# Shaping a nanobody against an HMA domain

A proline in a loop just beyond a helix marked the binding site on the target, an HMA domain-containing protein from Desulfovibrionales. Around it lay exposed backbone groups, a second loop bearing a glutamate, and another helix bearing an aspartate. The binder was a nanobody of 117 residues.

Target sequence: MTTIRISGMSCGHCTGSVTKALNAIPGISNVQVSLSPGQASFDAAPEVDLKAVVQTIRDLGFEAEL

Starting nanobody: QLQLVESGGGLVQAGGSLRLSCTASGSVLSMGWFRQGPGKEREFVAYILIEDGLTYYADSVKGRFTISRDNAKNTLYLQMNSLKSEDTAVYYCAAKAEIGGEYYNVWGKGTRVTVSS

Modelled complex:
């Protein structure tokens, strides 16, 4: 299980957008996104590049870090 | 049942170029490329999110590889330029699909790329 800290999410629409984007990434499963604490948790296959996952979240307009 | 069919692999000289193709048999949320070199673990190369058109690349291929998609043909391309011996690998197409509210990771059989010096 991998956790990314996310800042800037303010409502259920924001968590829905992050959830949708993460579920679209090949090799990701079991996605959960929360507002308190601001974070996403998921399982990633070993070959997934977590830097690319973080960048996907940042491209949605949020701050994100491992 | 979603299928991914890769093509375009082959033997190429270092510094050369090659284009890989992958056709999906059904609707996908994303498509991408992973590779496995001799004696190495499979690693990320690039993916594209279909809805947004956003693309992501591994650091090792940025500036040399370009991922693109023909939506009408449901086909993903990987243009590989300035090839190095380190790029020698089996390249696997990958996709994410949604069926009945569930998400599936799907993998192709792979196409071999050999970069000779």
């Amino acid at each position: 299980m991998t956790t990314i800290r996310i800042s800037g999410m303010s409502c259920g629409h924001c968590t829905g957008s992050v959830t949708k984007a993460l579920n679209a990434i090949p090799g990701i499963s079991n996605v959960q996104v929360s507002l308190s604490p601001g974070q996403a948790s998921f399982d990633a296959a070993p070959e997934v590049d977590l830097k690319a996952v973080v960048q996907t979240i940042r491209d949605l307009g949020f701050e994100a870090e491992l | 049942q979603l299928q991914l069919v890769e093509s375009g692999g082959g033997l190429v000289q270092a510094g050369g170029s090659l284009r890989l193709s992958c056709t999906a048999s059904g609707s996908v949320l994303s498509m991408g490329w992973f590779r496995q070199g001799p004696g190495k673990e499979r690693e990320f190369v690039a993916y594209i999110l279909i809805e947004d058109g956003l693309t992501y690349y591994a650091d090792s291929v940025k500036g040399r590889f370009t991922i693109s998609r023909d939506n009408a043909k449901n086909t993903l391309y990987l243009q590989m330029n300035s090839l190095k011996s380190e790029d020698t690998a089996v390249y696997y197409c990958a996709a994410k699909a949604e069926i009945g509210g569930e998400y599936y990771n799907v993998w192709g059989k792979g196409t071999r790329v050999t970069v000779s010096s």

All structures and binding outcomes here were computed predictions, with no affinity measurements behind them. Residues were numbered sequentially along each chain, without an antibody numbering scheme. Each mutant was compared with the parent sequence, meaning the best design up to that point, and its edits were discarded unless it became the new parent.

## 1. Positions 47 and 103

The first mutant had asparagine in place of Tyr47 and tryptophan in place of Tyr103. Tyr47 had rested against target Ile25, Pro26 and Ala52, hydrogen bonding to Thr56 and the Ala52 backbone, while Tyr103 had touched target Asn23.

Predicted binding was greatly reduced, and no reliable binding arrangement emerged. Asparagine may have been too small and polar to replace the ring, although the bulky tryptophan could also have contributed.

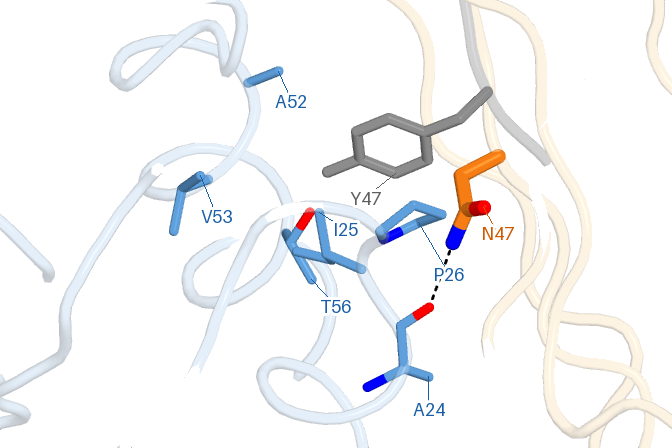
Asparagine (orange) in place of binder Tyr47 (gray), with target residues in blue, including Ile25, Pro26, Ala52 and Thr56. These views use one predicted model apiece and draw its polar contacts as dashes; the text follows the consensus of the predictions, so the two can differ.

## 2. Positions 47 and 49

Phenylalanine in place of Tyr47 removed the hydroxyl that had bonded to target Ala52 and Thr56. Methionine in place of Leu49 changed a side chain lying against target Ala24.

Predicted binding was essentially unchanged. Phe47 kept target Ile25 and Pro26 but lost Ala52 and Thr56, and Met49 still reached Ala24. The ring therefore seemed more important than its hydroxyl, unless methionine masked a loss.

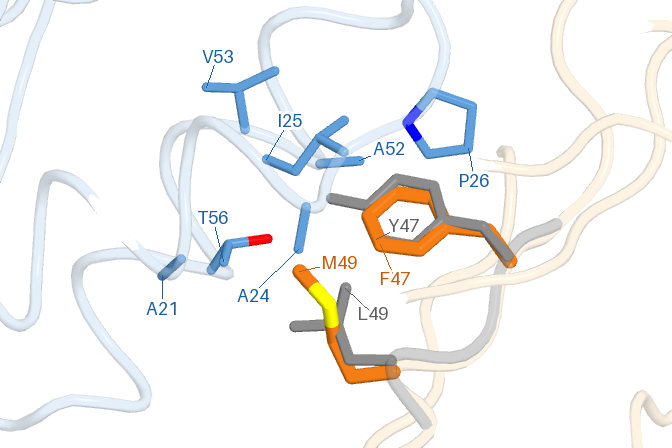
Phenylalanine in place of Tyr47 and methionine in place of Leu49, near target Ala24, Ile25, Pro26 and Thr56.

## 3. Positions 51 and 56

This mutant paired glutamine in place of Glu51 with leucine in place of Tyr56. The glutamate had formed a salt bridge with target Lys20. The tyrosine had covered target Gln55, Thr56 and Asp59, hydrogen bonding to the last.

The pair was expected to hurt binding. Gln51 retained a hydrogen bond to Lys20, Leu56 touched target Ala52 and Gln55, and contacts shifted elsewhere. Either the lost charge pairing or the lost tyrosine contacts could have been responsible.

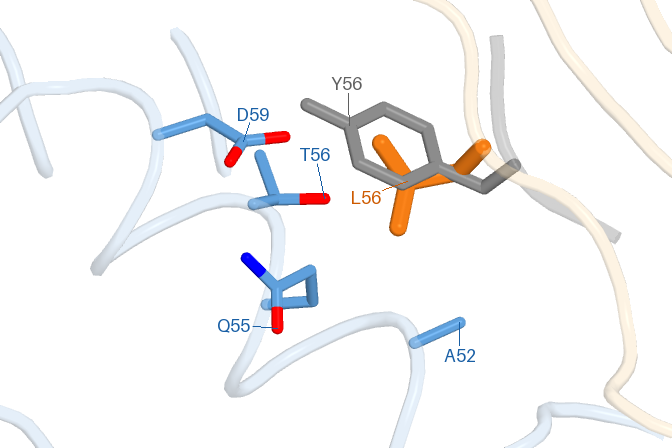
Leucine in place of Tyr56, beside target Ala52, Gln55, Thr56 and Asp59.

## 4. Positions 30 and 47

Isoleucine in place of Ser30 accompanied phenylalanine in place of Tyr47. Both original residues had touched target Pro26, and the serine had hydrogen bonded to the backbone of target Ala24.

Predicted binding was sharply reduced, leaving the nanobody's placement uncertain. Since phenylalanine had been tolerated in mutant 2, suspicion fell on isoleucine, which is larger than serine and lacks a hydroxyl.

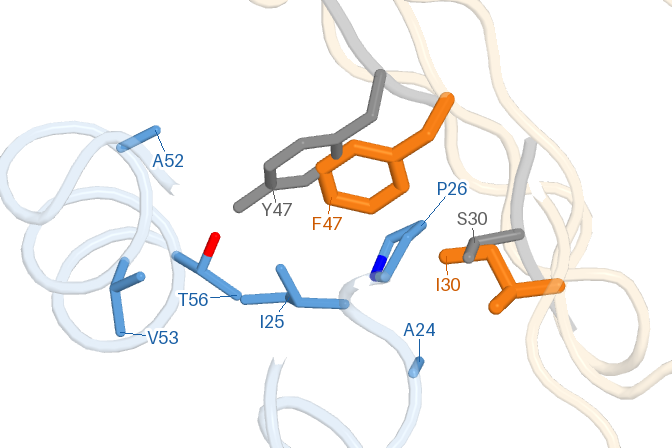
Isoleucine in place of Ser30 and phenylalanine in place of Tyr47, near target Ala24, Ile25, Pro26 and Ala52.

## 5. Position 103

The sole edit was asparagine in place of Tyr103, which had lain against target Asn23.

Predicted binding was reduced. Asn103 only grazed Asn23, and binder Lys96 also stopped packing against that residue. The broad ring had probably supplied reach and surface that a short amide could not.

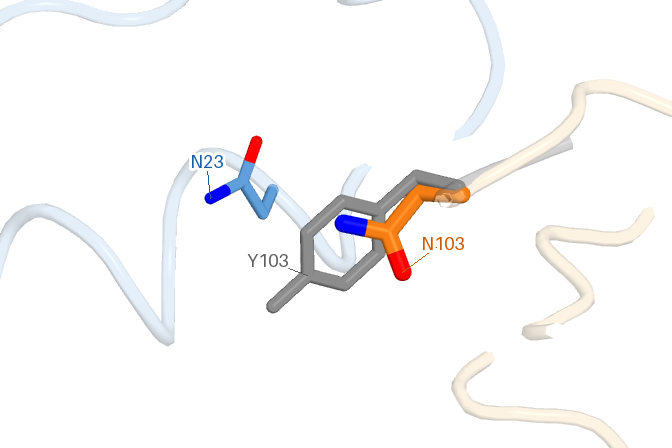
Asparagine in place of Tyr103, beside target Asn23.

## 6. Position 30

Methionine in place of Ser30 altered the residue that had met target Pro26 and bonded to the Ala24 backbone.

This edit was expected to hurt binding severely, and the complex could not be modelled with confidence. Together with mutant 4, it suggested a need for a small hydrogen-bonding side chain this close to the target backbone.

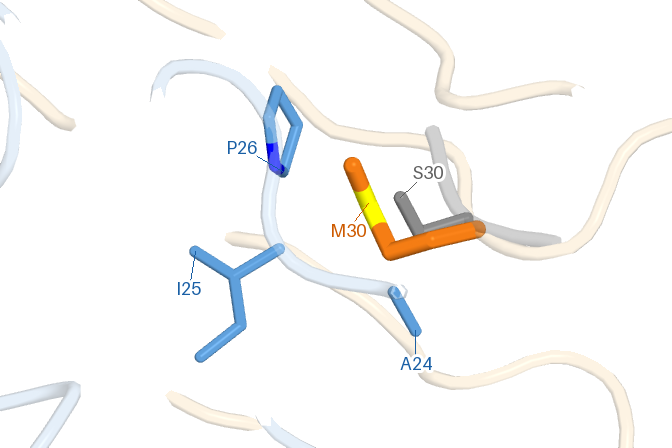
Methionine in place of Ser30, near target Ala24, Ile25 and Pro26.

## 7. Positions 47 and 51

Valine in place of Tyr47 came with tyrosine in place of Glu51. The old ring had spanned the target's Pro26 loop and Ala52 helix, while the glutamate had paired with target Lys20.

Predicted binding was much reduced, with no dependable structure to inspect. Valine was plausibly too short to span that gap, but its effect could not be separated from the loss of the negative charge.

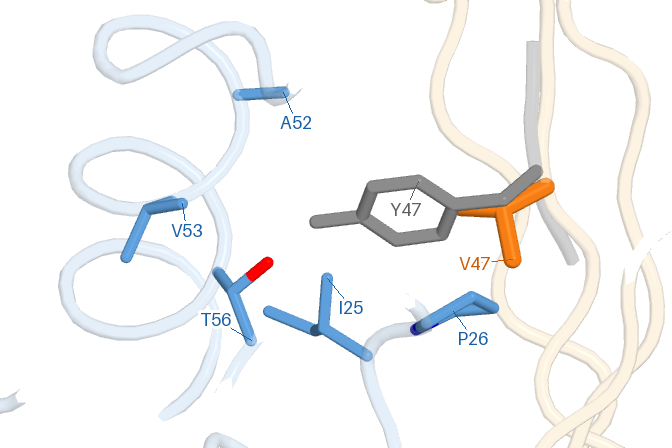
Valine in place of Tyr47, among target Ile25, Pro26, Ala52 and Thr56.

## 8. Position 96

This mutant carried glutamine in place of Lys96. The lysine had touched target Asn23 and Ala24 and hydrogen bonded to the backbone of Asn23, Ile25 and Ile28.

A large reduction in predicted binding followed, and no trustworthy complex was obtained. Backbone carbonyls at the end of a helix suit a positive ammonium group, and the shorter, neutral glutamine probably could not fill that role.

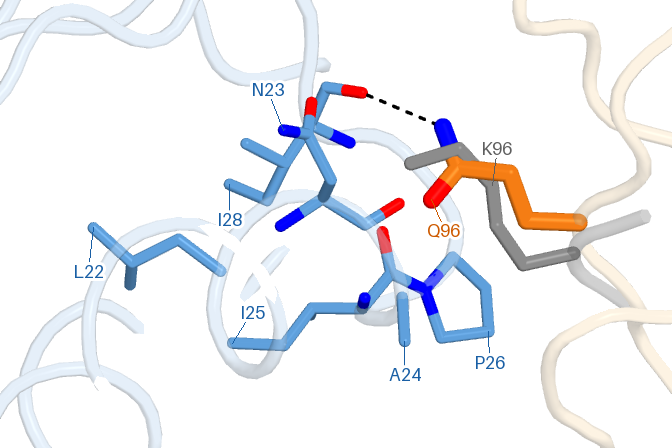
Glutamine in place of Lys96, near target Asn23, Ala24, Ile25 and Ile28.

## 9. Positions 29 and 49

The edits were isoleucine in place of Leu29 and proline in place of Leu49. Both leucines had leaned on target Ala24.

Together they were expected to hurt binding. Ile29 still touched Ala24, whereas Pro49 made no lasting contact, and binder Ser30 shifted its packing from target Pro26 to Ala24. Proline's short reach or rigid backbone seemed the likelier cause.

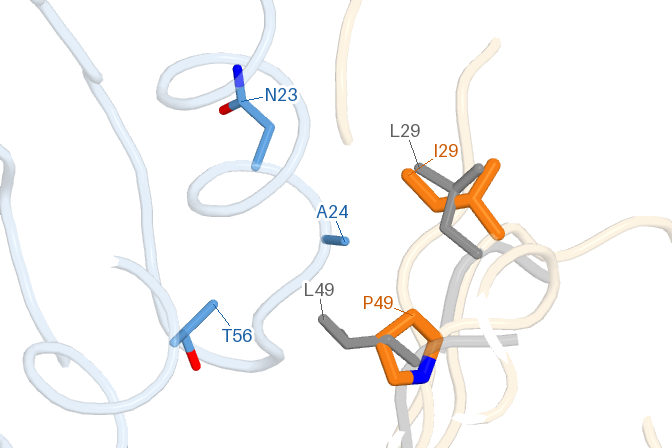
Isoleucine in place of Leu29 and proline in place of Leu49, with target Asn23, Ala24 and Thr56.

## 10. Positions 29 and 56

Glutamate in place of Leu29 was combined with tryptophan in place of Tyr56. The leucine had contacted target Ala24, and the tyrosine target Gln55, Thr56 and Asp59.

Predicted binding was greatly reduced, and the binding geometry remained unresolved. A charge beside alanine's methyl group could have been costly, as could a larger ring without tyrosine's hydroxyl.

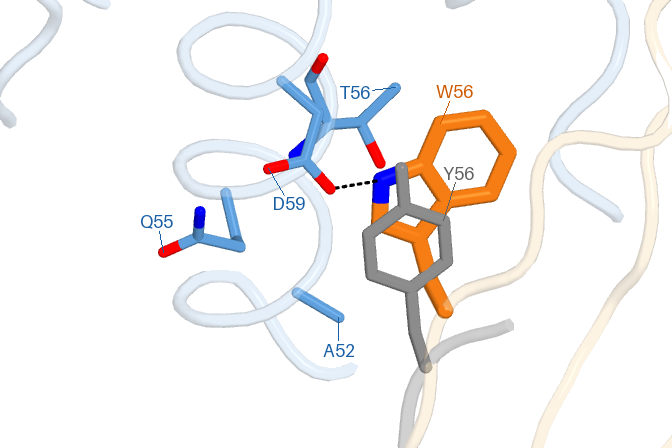
Tryptophan in place of Tyr56, near target Gln55, Thr56 and Asp59.

## 11. Positions 31 and 52

This mutant had glutamine in place of Met31 and serine in place of Asp52. Neither original residue had consistently touched the target.

Predicted binding was improved, and the mutant became the parent sequence. Neither new residue made a stable contact, although binder Leu54 now met target Asp59. The contacts did not clearly explain the gain, which may have been indirect.

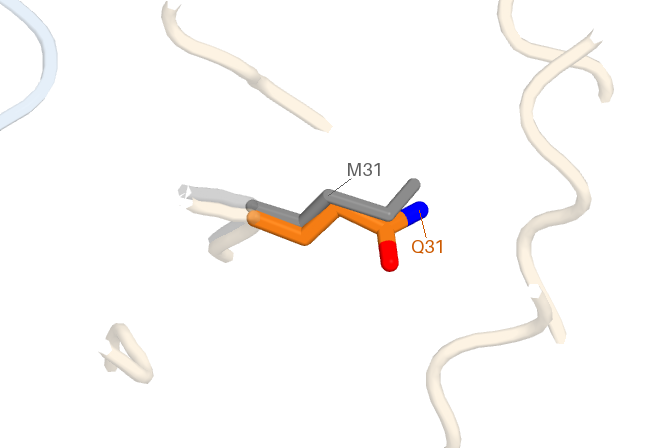
Glutamine in place of Met31, with no target residue close enough to be drawn.

## 12. Positions 54 and 55

Arginine in place of Leu54 came with serine in place of Thr55. The leucine had touched target Asp59, while the threonine had no regular partner on the target.

These edits were expected to help binding, and both entered the parent sequence. Arg54 kept the contact with Asp59 and added a salt bridge, while Ser55 stayed out of contact. Charge pairing was the likely reason, though arginine was never tested alone.

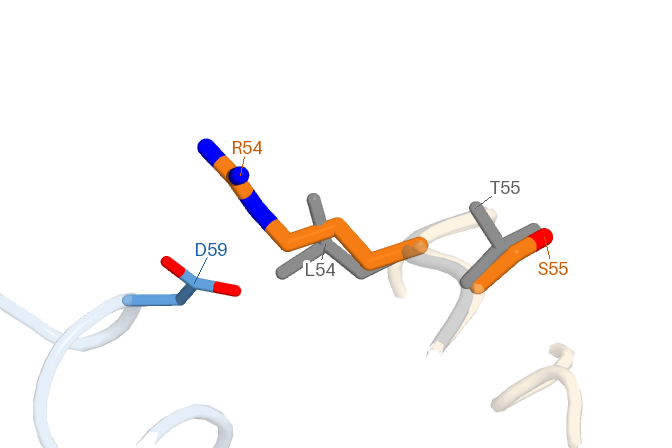
Arginine in place of Leu54 and serine in place of Thr55, with target Asp59.

## 13. Position 49

Serine in place of Leu49 changed one of the hydrophobic neighbours of target Ala24.

Predicted binding was strongly reduced. Ser49 held no persistent contact, binder Ser30 lost target Pro26, and binder Tyr47 lost its packing and hydrogen bond with target Ala52. Taken with the methionine and proline mutants, this suggested that a sizeable nonpolar side chain here helped seat the surrounding residues.

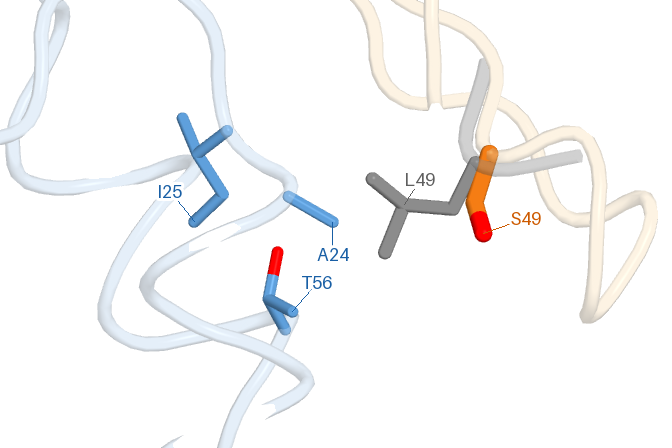
Serine in place of Leu49, near target Ala24, Ile25 and Thr56.

## 14. Positions 99 and 105

The edits were arginine in place of Ile99 and glutamate in place of Asn105. Ile99 had lacked a consistent target contact, while Asn105 had touched target Gly27 and bonded to its backbone.

Predicted binding was about the same, so the parent sequence stayed. Arg99 found no partner, and Glu105 kept the backbone bond while packing against target Pro26. Other contacts shifted, with binder Arg42 gaining a salt bridge to target Glu47 and binder Ser30 losing Pro26. Gains and losses may have cancelled.

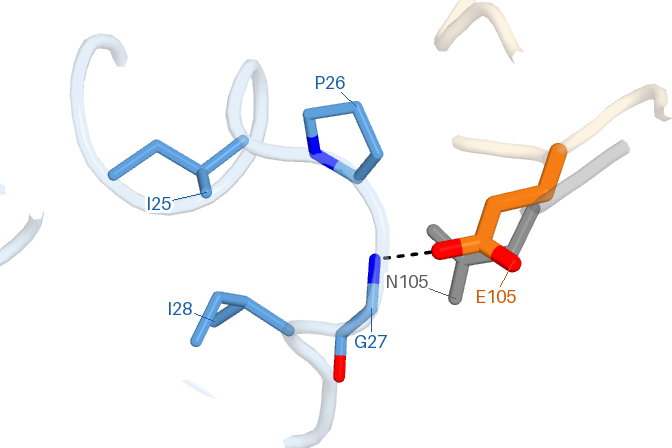
Glutamate in place of Asn105, beside target Ile25, Pro26, Gly27 and Ile28.

## 15. Position 105

Tyrosine in place of Asn105 replaced the residue bonded to the backbone of target Gly27.

Predicted binding was improved, making this mutant the parent sequence. Tyr105 gave up that bond but lay across target Pro26, Gly27 and Glu47 and hydrogen bonded to Glu47. Binder Phe34 also gained contact with Pro26. The tyrosine apparently helped by engaging both target loops at once.

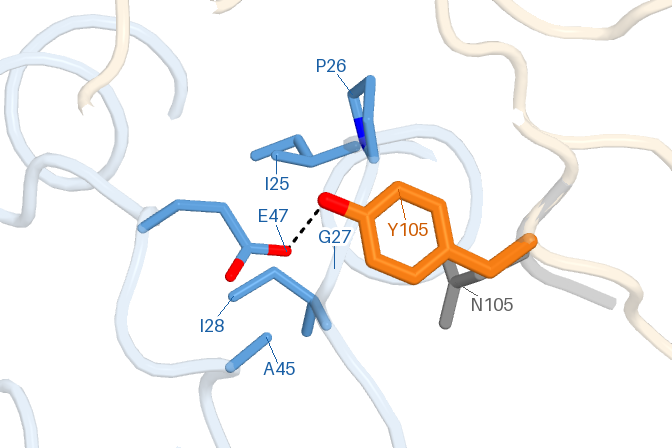
Tyrosine in place of Asn105, near target Pro26, Gly27, Ala45 and Glu47.

## 16. Position 105

This mutant had methionine in place of Tyr105, which had covered target Pro26 and Gly27 and bonded to Glu47.

The edit was expected to hurt binding. Met105 retained Pro26 and Gly27 but lost Glu47, which formed a salt bridge with binder Arg42 instead. Nonpolar contact with the proline loop thus seemed insufficient to match the tyrosine's ring and hydroxyl.

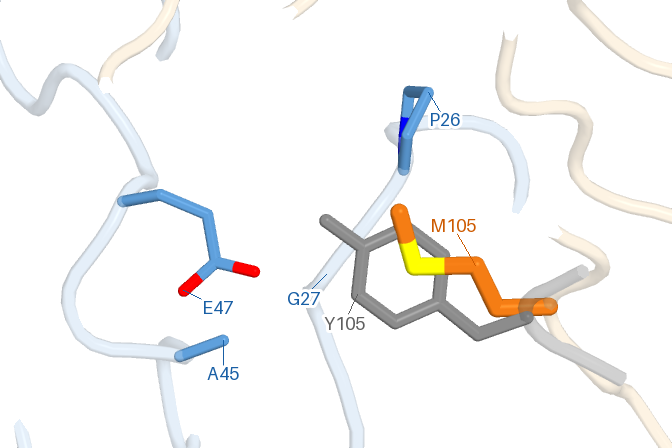
Methionine in place of Tyr105, near target Pro26, Gly27, Ala45 and Glu47.

## What the predictions favored

The best design was mutant 15, which carried Gln31, Ser52, Arg54, Ser55 and Tyr105. Its predicted binding was greatly improved over the start, and its interface was modelled with confidence.

Final nanobody: QLQLVESGGGLVQAGGSLRLSCTASGSVLSQGWFRQGPGKEREFVAYILIESGRSYYADSVKGRFTISRDNAKNTLYLQMNSLKSEDTAVYYCAAKAEIGGEYYYVWGKGTRVTVSS

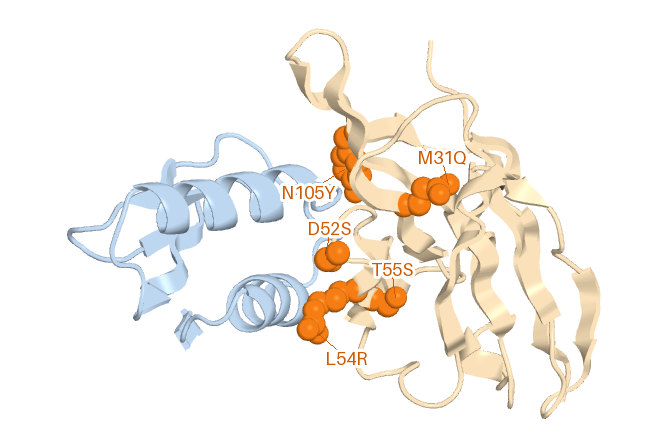
The whole final complex, with the target pale blue, the binder pale orange and side chains that differ from the start as orange spheres.

Around the target's proline loop and the helix before it, the predictions favored a small hydrogen-bonding serine at binder position 30, a positive lysine at 96, a sizeable nonpolar side chain at 49, and aromatic rings at 47 and 103. Tyrosine at 105 extended that interface to target Glu47.

Evidence from paired edits was less direct. It favored binder Arg54 and Tyr56 facing target Asp59, binder Glu51 facing target Lys20, and a nonpolar residue at binder position 29. Gln31 and Ser52 helped as a pair without steadily touching the target.

The predictions argued against hydrophobic bulk at binder position 30, removing the charge at 96, shortening the side chain at 49, or exchanging the interface tyrosines for nonaromatic residues.